# Nanobody edits against a Sel1 repeat-containing protein

This site on a Sel1 repeat-containing protein from Comamonadaceae posed a problem of mixed chemistry. Its helices and loops set aliphatic and aromatic side chains among acidic and basic ones, so a binder had to cover nonpolar surface while accommodating both charges. All structures and binding effects described here were computed, not measured.

Target sequence: MAWWKRIGCGFQLLLIFSLLIGTYTAWWWIDSARTCETQDEYNLRGICLMRIQERAEQGDNAAQWTYGAYLETERREQEARVWQVRAMHGAQDGLDMRDEMIGYCDRKPGFEAHTVESIMLRVVQTSPDAHLTLLQLYTYPGCGALDLDKASAQIPLLTQCAHLSIEHYLRTASEKHYRVPLATRAAIRSNISLCEKELADPPPMGTTVREFMPVRRQSLDALSRSLAALEP

Starting nanobody, the first lead: QVQLVESGGGLVQAGGSLRLSCAASGIIFSIDPMGWYRQAPGKERELVAGISSFDTSTYYADSVKGRFTISRDNAKNTVYLQMNSLKPEDTAVYYCAAVVDFTRNKDYWGQGTQVTVSS

Here is the predicted structure of the unmutated complex.
Amino acid sequence: MAWWKRIGCGFQLLLIFSLLIGTYTAWWWIDSARTCETQDEYNLRGICLMRIQERAEQGDNAAQWTYGAYLETERREQEARVWQVRAMHGAQDGLDMRDEMIGYCDRKPGFEAHTVESIMLRVVQTSPDAHLTLLQLYTYPGCGALDLDKASAQIPLLTQCAHLSIEHYLRTASEKHYRVPLATRAAIRSNISLCEKELADPPPMGTTVREFMPVRRQSLDALSRSLAALEP
Amino acid sequence: QVQLVESGGGLVQAGGSLRLSCAASGIIFSIDPMGWYRQAPGKERELVAGISSFDTSTYYADSVKGRFTISRDNAKNTVYLQMNSLKPEDTAVYYCAAVVDFTRNKDYWGQGTQVTVSS
Repeated sequence: MAWWKRIGCGFQLLLIFSLLIGTYTAWWWIDSARTCETQDEYNLRGICLMRIQERAEQGDNAAQWTYGAYLETERREQEARVWQVRAMHGAQDGLDMRDEMIGYCDRKPGFEAHTVESIMLRVVQTSPDAHLTLLQLYTYPGCGALDLDKASAQIPLLTQCAHLSIEHYLRTASEKHYRVPLATRAAIRSNISLCEKELADPPPMGTTVREFMPVRRQSLDALSRSLAALEP
Repeated sequence: QVQLVESGGGLVQAGGSLRLSCAASGIIFSIDPMGWYRQAPGKERELVAGISSFDTSTYYADSVKGRFTISRDNAKNTVYLQMNSLKPEDTAVYYCAAVVDFTRNKDYWGQGTQVTVSS
């Protein structure tokens, strides 16, 4: 009844190799799963790629975006757009894809200006920090959503330090000979004060952001000068 | 996807010069600021030079002031580090970095480029 007693030395070696292969496969699978948090769209592989794809198929917006970005790195552009557009339309709040949505505006299929704007107008209803994203969209060169009147209306609604985007707005306004409304100038002054507060008592941040603080102070001083230049 | 790609590293004799380039792809106007870090063997990564996204506001570590110059070409989405009068202690892996939106505390890093200064 014990068939294993009939196993020759050569067959025992095959069993040992099979166990070694099995243990290596299990270790590879566990190690792949352990490193998922360090995998981005450029090195997404193995079980983590499978998990992202499964979550994307189940409707997870963040997974849809990540899977689309992976497909883009693999030069599968049309497939990538399907997933990225799907993720954009399903977005309910501040997804990490905001920078890409602005950058893709009128540059990638499915990211037409009116579509990108409509999604962001929905997002801002649940995520007020997305008013910054709208400001960036309304000042982005080469996107059909560029509109300095709409950009001006976003600045009073900002709840965070936005000196970079406000400086870009002021530069765009100057280049287009746009008269910055007085209410917007007052809101810029208020945002400068908020930025000064954040520089003096910064929120918890990574080492990278902290080490750039001297450059940010110089940039904020430049914004203050740009605003002052608008005053007669 | 914002991506940073460094180039221009290599081996150079002391007193020589190198120019590092960092090409950014994707959207960059929400990035503030951009700069160069370096990490020598057995040392912590340190900020070498920084530049704002839309003006010429710059920062330099004391160890490189007067020898290194950071600059930016916004039309090419590229940041440069001109390194003159190189010293053996400048030997390190040099990384391009950018910070996206202070409130999101999100940053981007390049893969690094090796700079080796022989005596």

Numbering runs sequentially along each chain, without an antibody scheme. Edits always refer to the binder.

## S57I and Y108W

The S57I/Y108W variant was predicted to bind worse than the starting nanobody. In CDR2, S57 had rested against target Q218, while Y108 in CDR3 had grazed target D99. Both edits added hydrophobic bulk beside polar partners, but without a reliable pose the cause stayed uncertain.

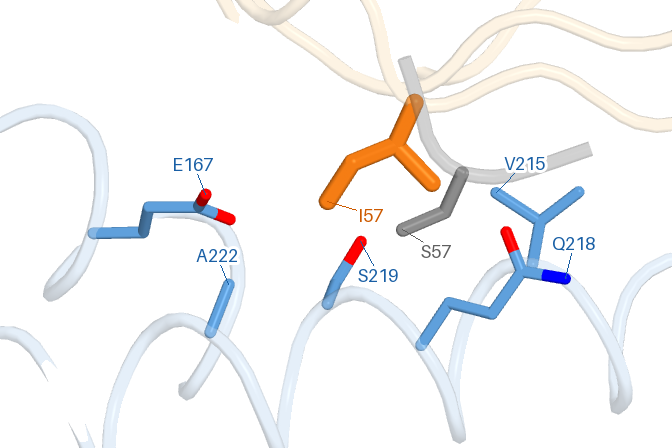
S57I near target Q218 and S219, with the old side chain gray, the new one orange and target residues blue. Only one of the repeated predictions is pictured each time, with dashes for its possible hydrogen bonds; only those that persist from model to model count as bonds in the text.

## D32Y and S52G

Adding D32Y and S52G made little difference to predicted binding, and neither was retained. In CDR1, D32 had brushed target L164, whereas tyrosine hydrogen-bonded to target D99. CDR2 position 52 remained marginal to target V215 and S219. Losses elsewhere, including the bond from binder Y37 to target E211, may have offset the gain.

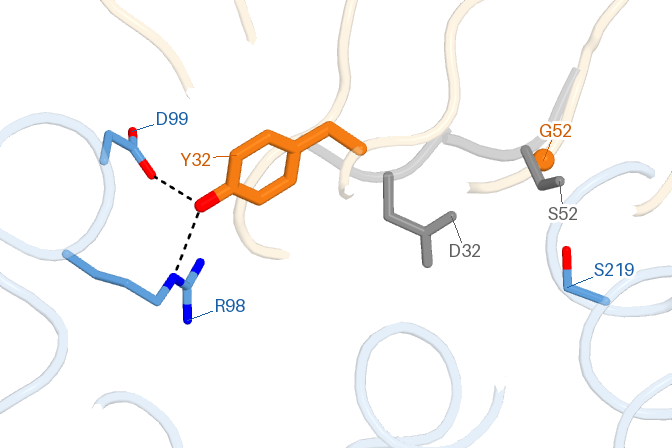
D32Y and S52G with target R98, D99 and S219, the old binder overlaid on the new pose.

## G35R and N105K

G35R with N105K seemed to diminish modelled affinity sharply. G35 in CDR1 had lain just beside target F212, and N105 in CDR3 had contacted target M205 and hydrogen-bonded to the G206 backbone. Long cationic side chains plausibly fitted these nonpolar surroundings poorly, though no dependable pose emerged to show it.

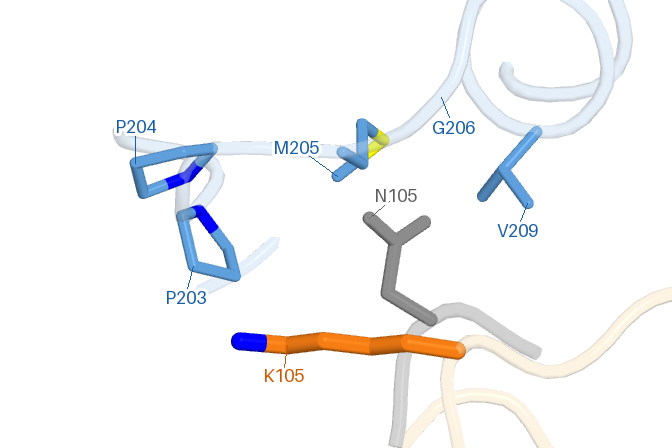
N105K beside target M205 and G206.

## P33A, S52G and F102Y

The P33A/S52G/F102Y form performed better in the predictions and became the current lead. In CDR1, alanine kept proline's contact with target F212 but gave up V215, and position 52 stayed peripheral. In CDR3, F102 had touched target E198, P203, M205, V209, M213 and R216, while tyrosine settled against F212 and R216. Binder S57 gained a hydrogen bond to target S219. Smaller side chains may have eased seating, but no edit could be credited alone.

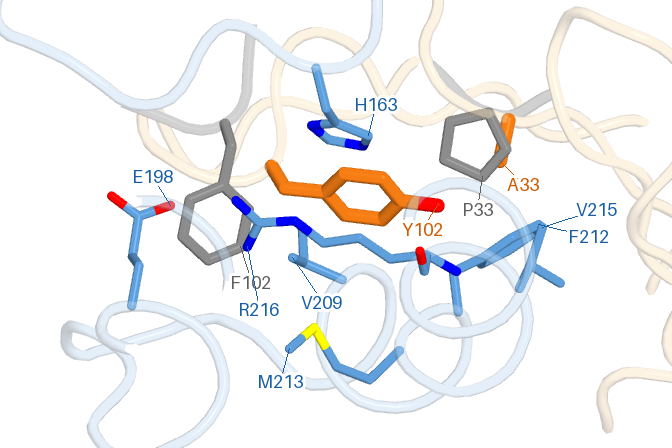
F102Y and P33A around target F212, V215 and R216.

## F29Y, Y102P and R104F

With F29Y, Y102P and R104F in place, predicted binding fell steeply. CDR1 position 29 kept target I102 and Y140 but lost Q136, and proline at 102 lost target F212. In CDR3, phenylalanine at 104 lay against target L95 and R98, removing a repulsion with R98 but also a salt bridge to D99. Losing both ring packing and an ion pair was probably costly.

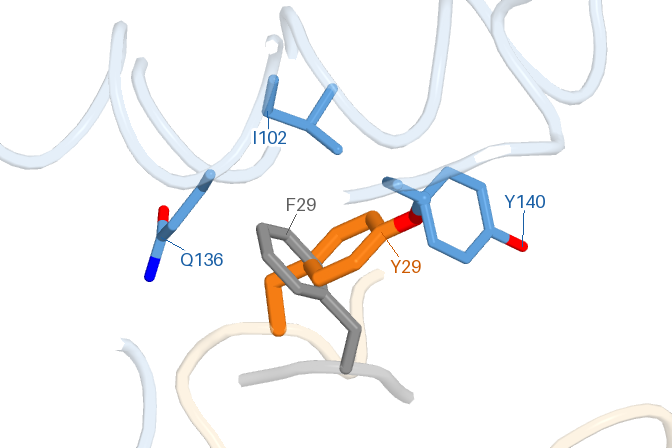
F29Y among target I102, Q136 and Y140.

## Y59F and Y102M

The computed verdict on Y59F with Y102M was worsened affinity. CDR2 position 59 went from skimming target V215 to resting on P214. Methionine at 102 kept target R216 and reached M205 and M213, but left F212, suggesting that a flexible chain replaced the ring imperfectly.

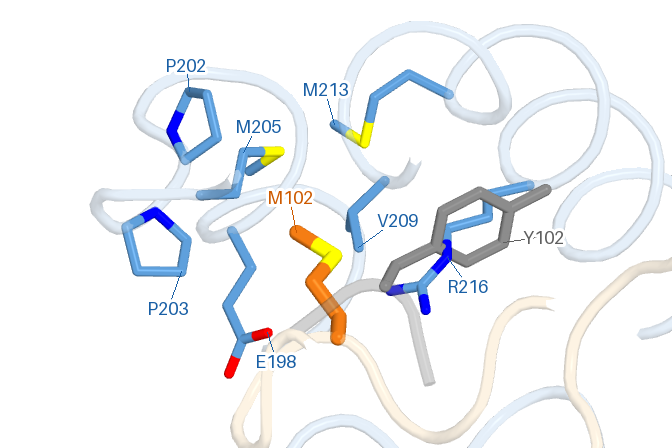
Y102M near target M205, M213 and R216.

## I31M and D101E

The I31M/D101E variant was modelled to bind much like the current lead and was not kept. I31 in CDR1 had no stable partner, whereas methionine reached target Q136, T139, Y140 and H168. In CDR3, position 101 exchanged a salt bridge to target R98 for hydrogen bonds along the H163–S165 backbone. The pose shifted and binder F29 left target Q136 and Y140, perhaps cancelling the gains.

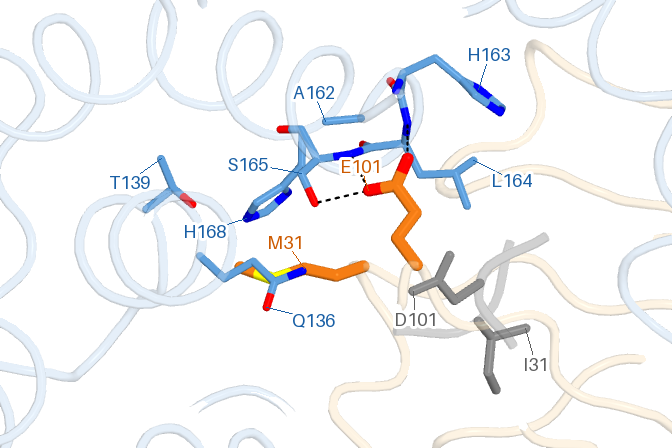
D101E and I31M with target Q136, H163, S165 and H168.

## M34T and F54D

Adding M34T and F54D was expected to tighten binding, and both entered the current lead. CDR1 position 34 remained barely in reach of target F212. In CDR2, F54 had covered target L164, E167, H168 and R171, with a backbone bond to R171. Aspartate instead hydrogen-bonded to target S219 and, through its backbone, E167. A polar residue may have suited this charged patch, but with packing lost and E167's like charge nearby, the contacts did not fully explain the gain.

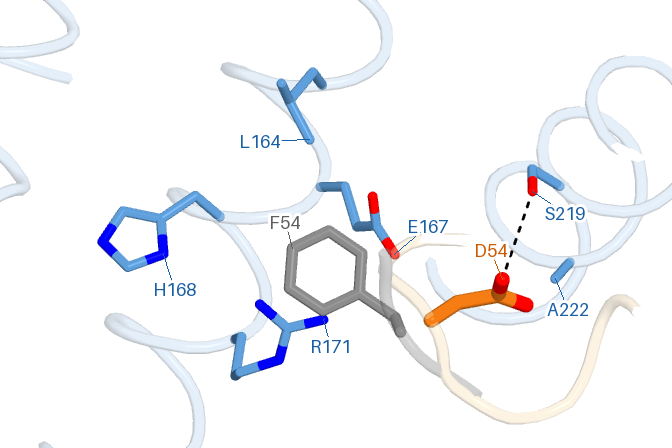
F54D near target E167, R171 and S219.

## I27L, S53G and D101E

I27L, S53G and D101E together appeared to reduce modelled affinity. In CDR1, leucine lost isoleucine's contacts with target D99 and E100. In CDR2, glycine replaced serine's hydrogen bond to target E167 with a backbone bond to R171. E101 again left target R98 for H163–S165 as the pose shifted, apparently without repaying these losses.

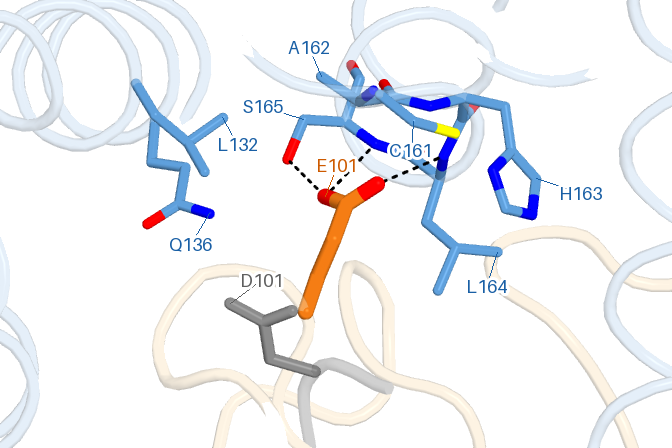
D101E beside target H163, L164 and S165.

## S57D and D101G

The S57D/D101G form fared far worse than the current lead in the predictions. D57 still hydrogen-bonded to target S219, but lost Q218 and serine's bonds to the target backbone. Glycine at 101 surrendered the salt bridge to target R98 without replacement. Weakening both loops' attachments may explain why the pose moved.

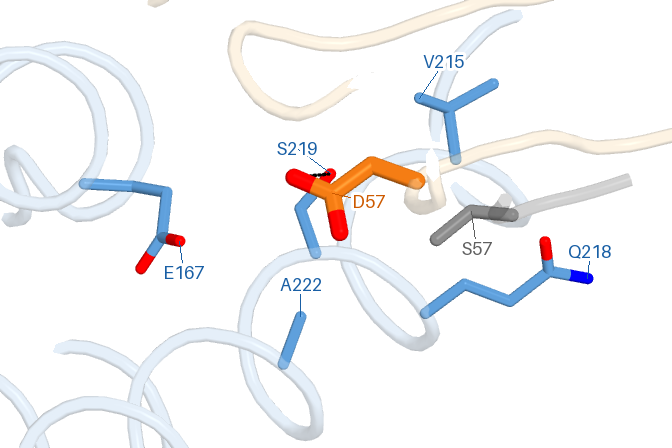
S57D near target Q218 and S219.

## D32T and A97V

With D32T and A97V in place, predicted binding rose greatly, giving a new current lead. Threonine touched target L164 less than aspartate had, and valine at the base of CDR3 only grazed target T208 and F212. Elsewhere, binder Q1 and V2 gained contacts with target Y42, and Q1 bonded to target Y104, while binder I27 and F29 lost contacts. The local changes were too slight to explain the result, so the benefit may have been indirect.

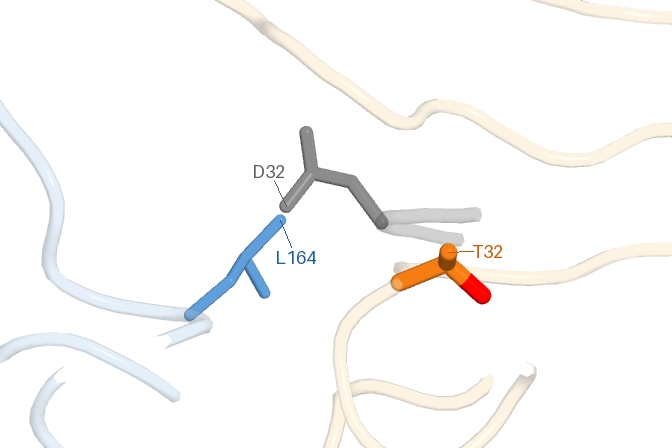
D32T beside target L164.

## S57R, R104F and D107E

For S57R, R104F and D107E, the calculation returned much poorer affinity. R57 formed a salt bridge with target E167 but approached the like-charged R171 and lost the bond to the S219 backbone. Position 104 moved from target L95 to L132, and E107 in CDR3 added a hydrogen bond to target T208. Lost framework contacts with target Y42 and Y104 may have outweighed the additions.

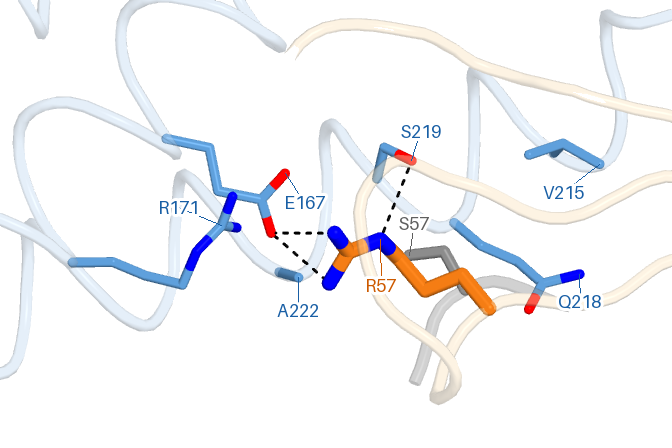
S57R among target E167, R171 and S219.

## I28E, G52D and R104I

The I28E/G52D/R104I variant was predicted to bind far worse than the current lead. In CDR1, E28 gave up isoleucine's contact with target G103 but formed a salt bridge to R107 and a hydrogen bond to Y140. I104 kept target L95. D52 bonded to target S219 but sat near E167, a likely repulsion, and binder S25 lost its bond to target Y104.

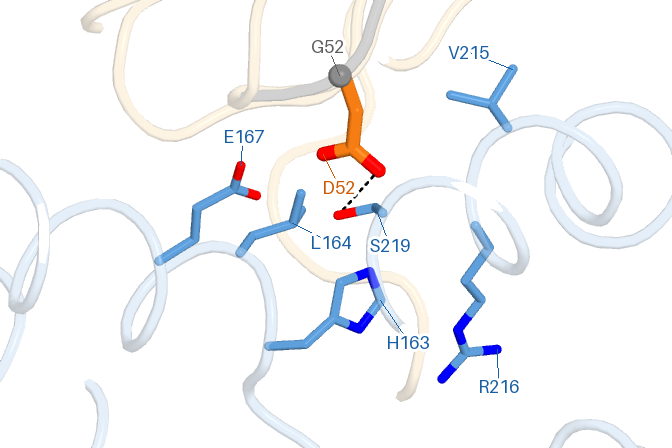
G52D near target E167, V215 and S219.

## V100H, T103N and D107S

Adding V100H, T103N and D107S to CDR3 was expected to weaken binding greatly. Histidine pressed against target D99, which valine had only brushed, and S107 stayed on target T208. Position 103 switched its hydrogen bond from target E198 to D96. That switch and the separation of binder S25 from target Y104 suggested a less favorable seating.

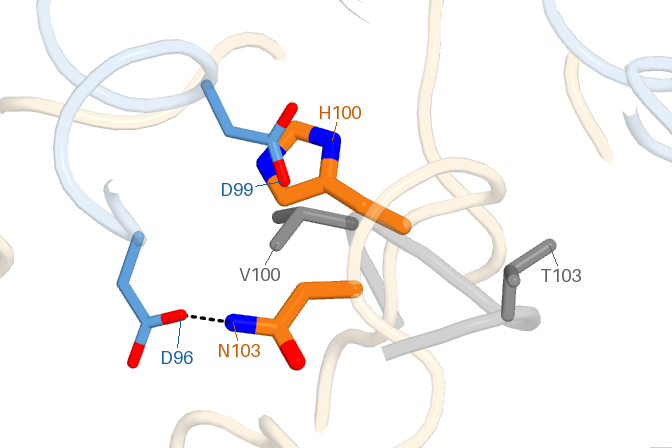
T103N and V100H with target D96 and D99, the old binder overlaid on the new pose.

## S57L and T103I

S57L with T103I seemed to cut modelled affinity severely. Leucine extended to target A222 but lacked serine's bond to the S219 backbone. Isoleucine lost target E198 and scarcely reached D129 and Q160. Each edit removed a hydrogen-bonding hydroxyl, which extra nonpolar surface apparently could not replace.

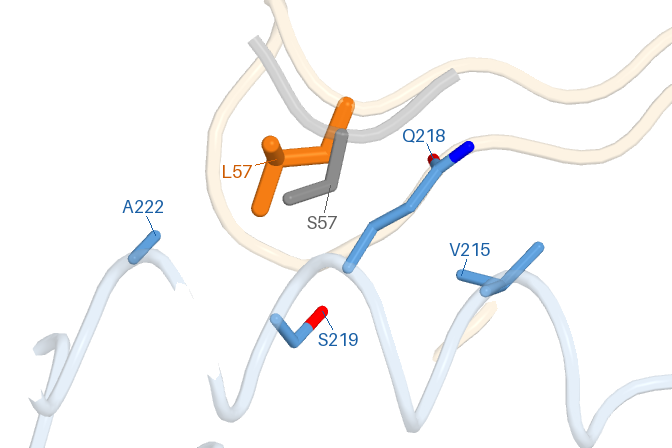
S57L along target Q218, S219 and A222.

## V100R and D107Q

The V100R/D107Q form was computed to perform worse than the current lead. Unlike valine, R100 made a salt bridge to target D99 and a hydrogen bond to Q136, while Q107 remained against target T208. However, binder Y102 lost target M213 and binder T103 lost target E198, so the new bonds may have disturbed the rest of CDR3.

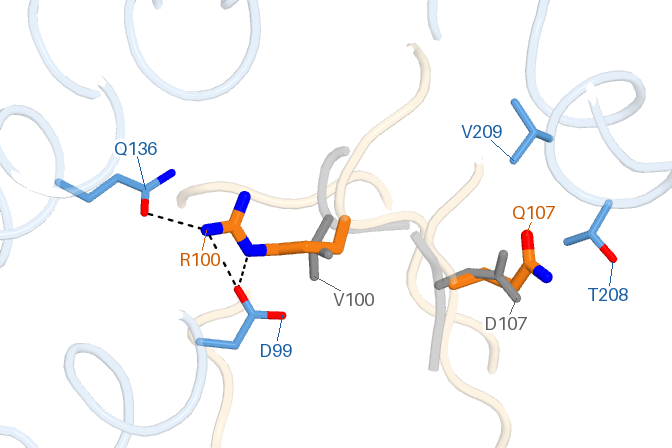
V100R and D107Q with target D99, Q136 and T208.

## The resulting design

The best design carried D32T, P33A, M34T, S52G, F54D, A97V and F102Y. It was predicted to bind far better than the start, with a confidently modelled interface.

Final sequence: QVQLVESGGGLVQAGGSLRLSCAASGIIFSITATGWYRQAPGKERELVAGIGSDDTSTYYADSVKGRFTISRDNAKNTVYLQMNSLKPEDTAVYYCVAVVDYTRNKDYWGQGTQVTVSS

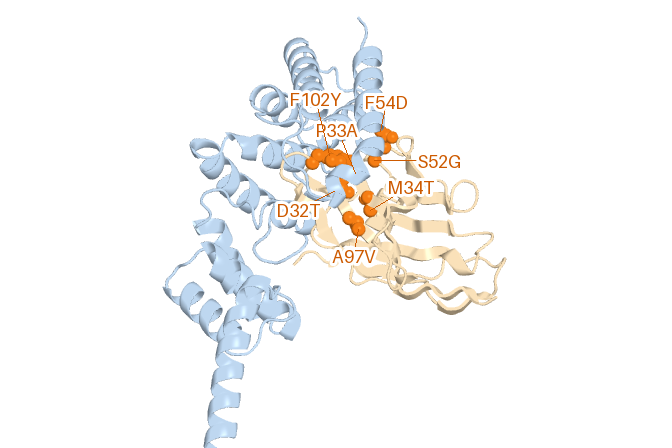
The final complex, with the target pale blue, the binder pale orange and changed side chains as orange spheres.

## What the target wanted

The predictions favored nonpolar cover around target F212, supplied by binder A33, Y37, L47, V99 and an aromatic residue at 102. Binder I28 and I31 added packing on target Y140 and Q136/H168, respectively, while framework Q1, V2 and S25 held the region around target Y42 and Y104.

Small polar side chains were favored around this core: binder S57 at target S219, T103 at target E198 and N105 at the backbone of target P204 and G206. The preferred design also had compact residues at binder positions 32, 34, 52 and 54, and valine at 97.

The predictions argued against replacing S57 or T103, removing the ring at 102, or putting bulky or charged residues at 35, 52 and 100. New salt bridges did not rescue variants that lost established contacts elsewhere. Because every variant combined edits, these preferences remained inferences about individual positions.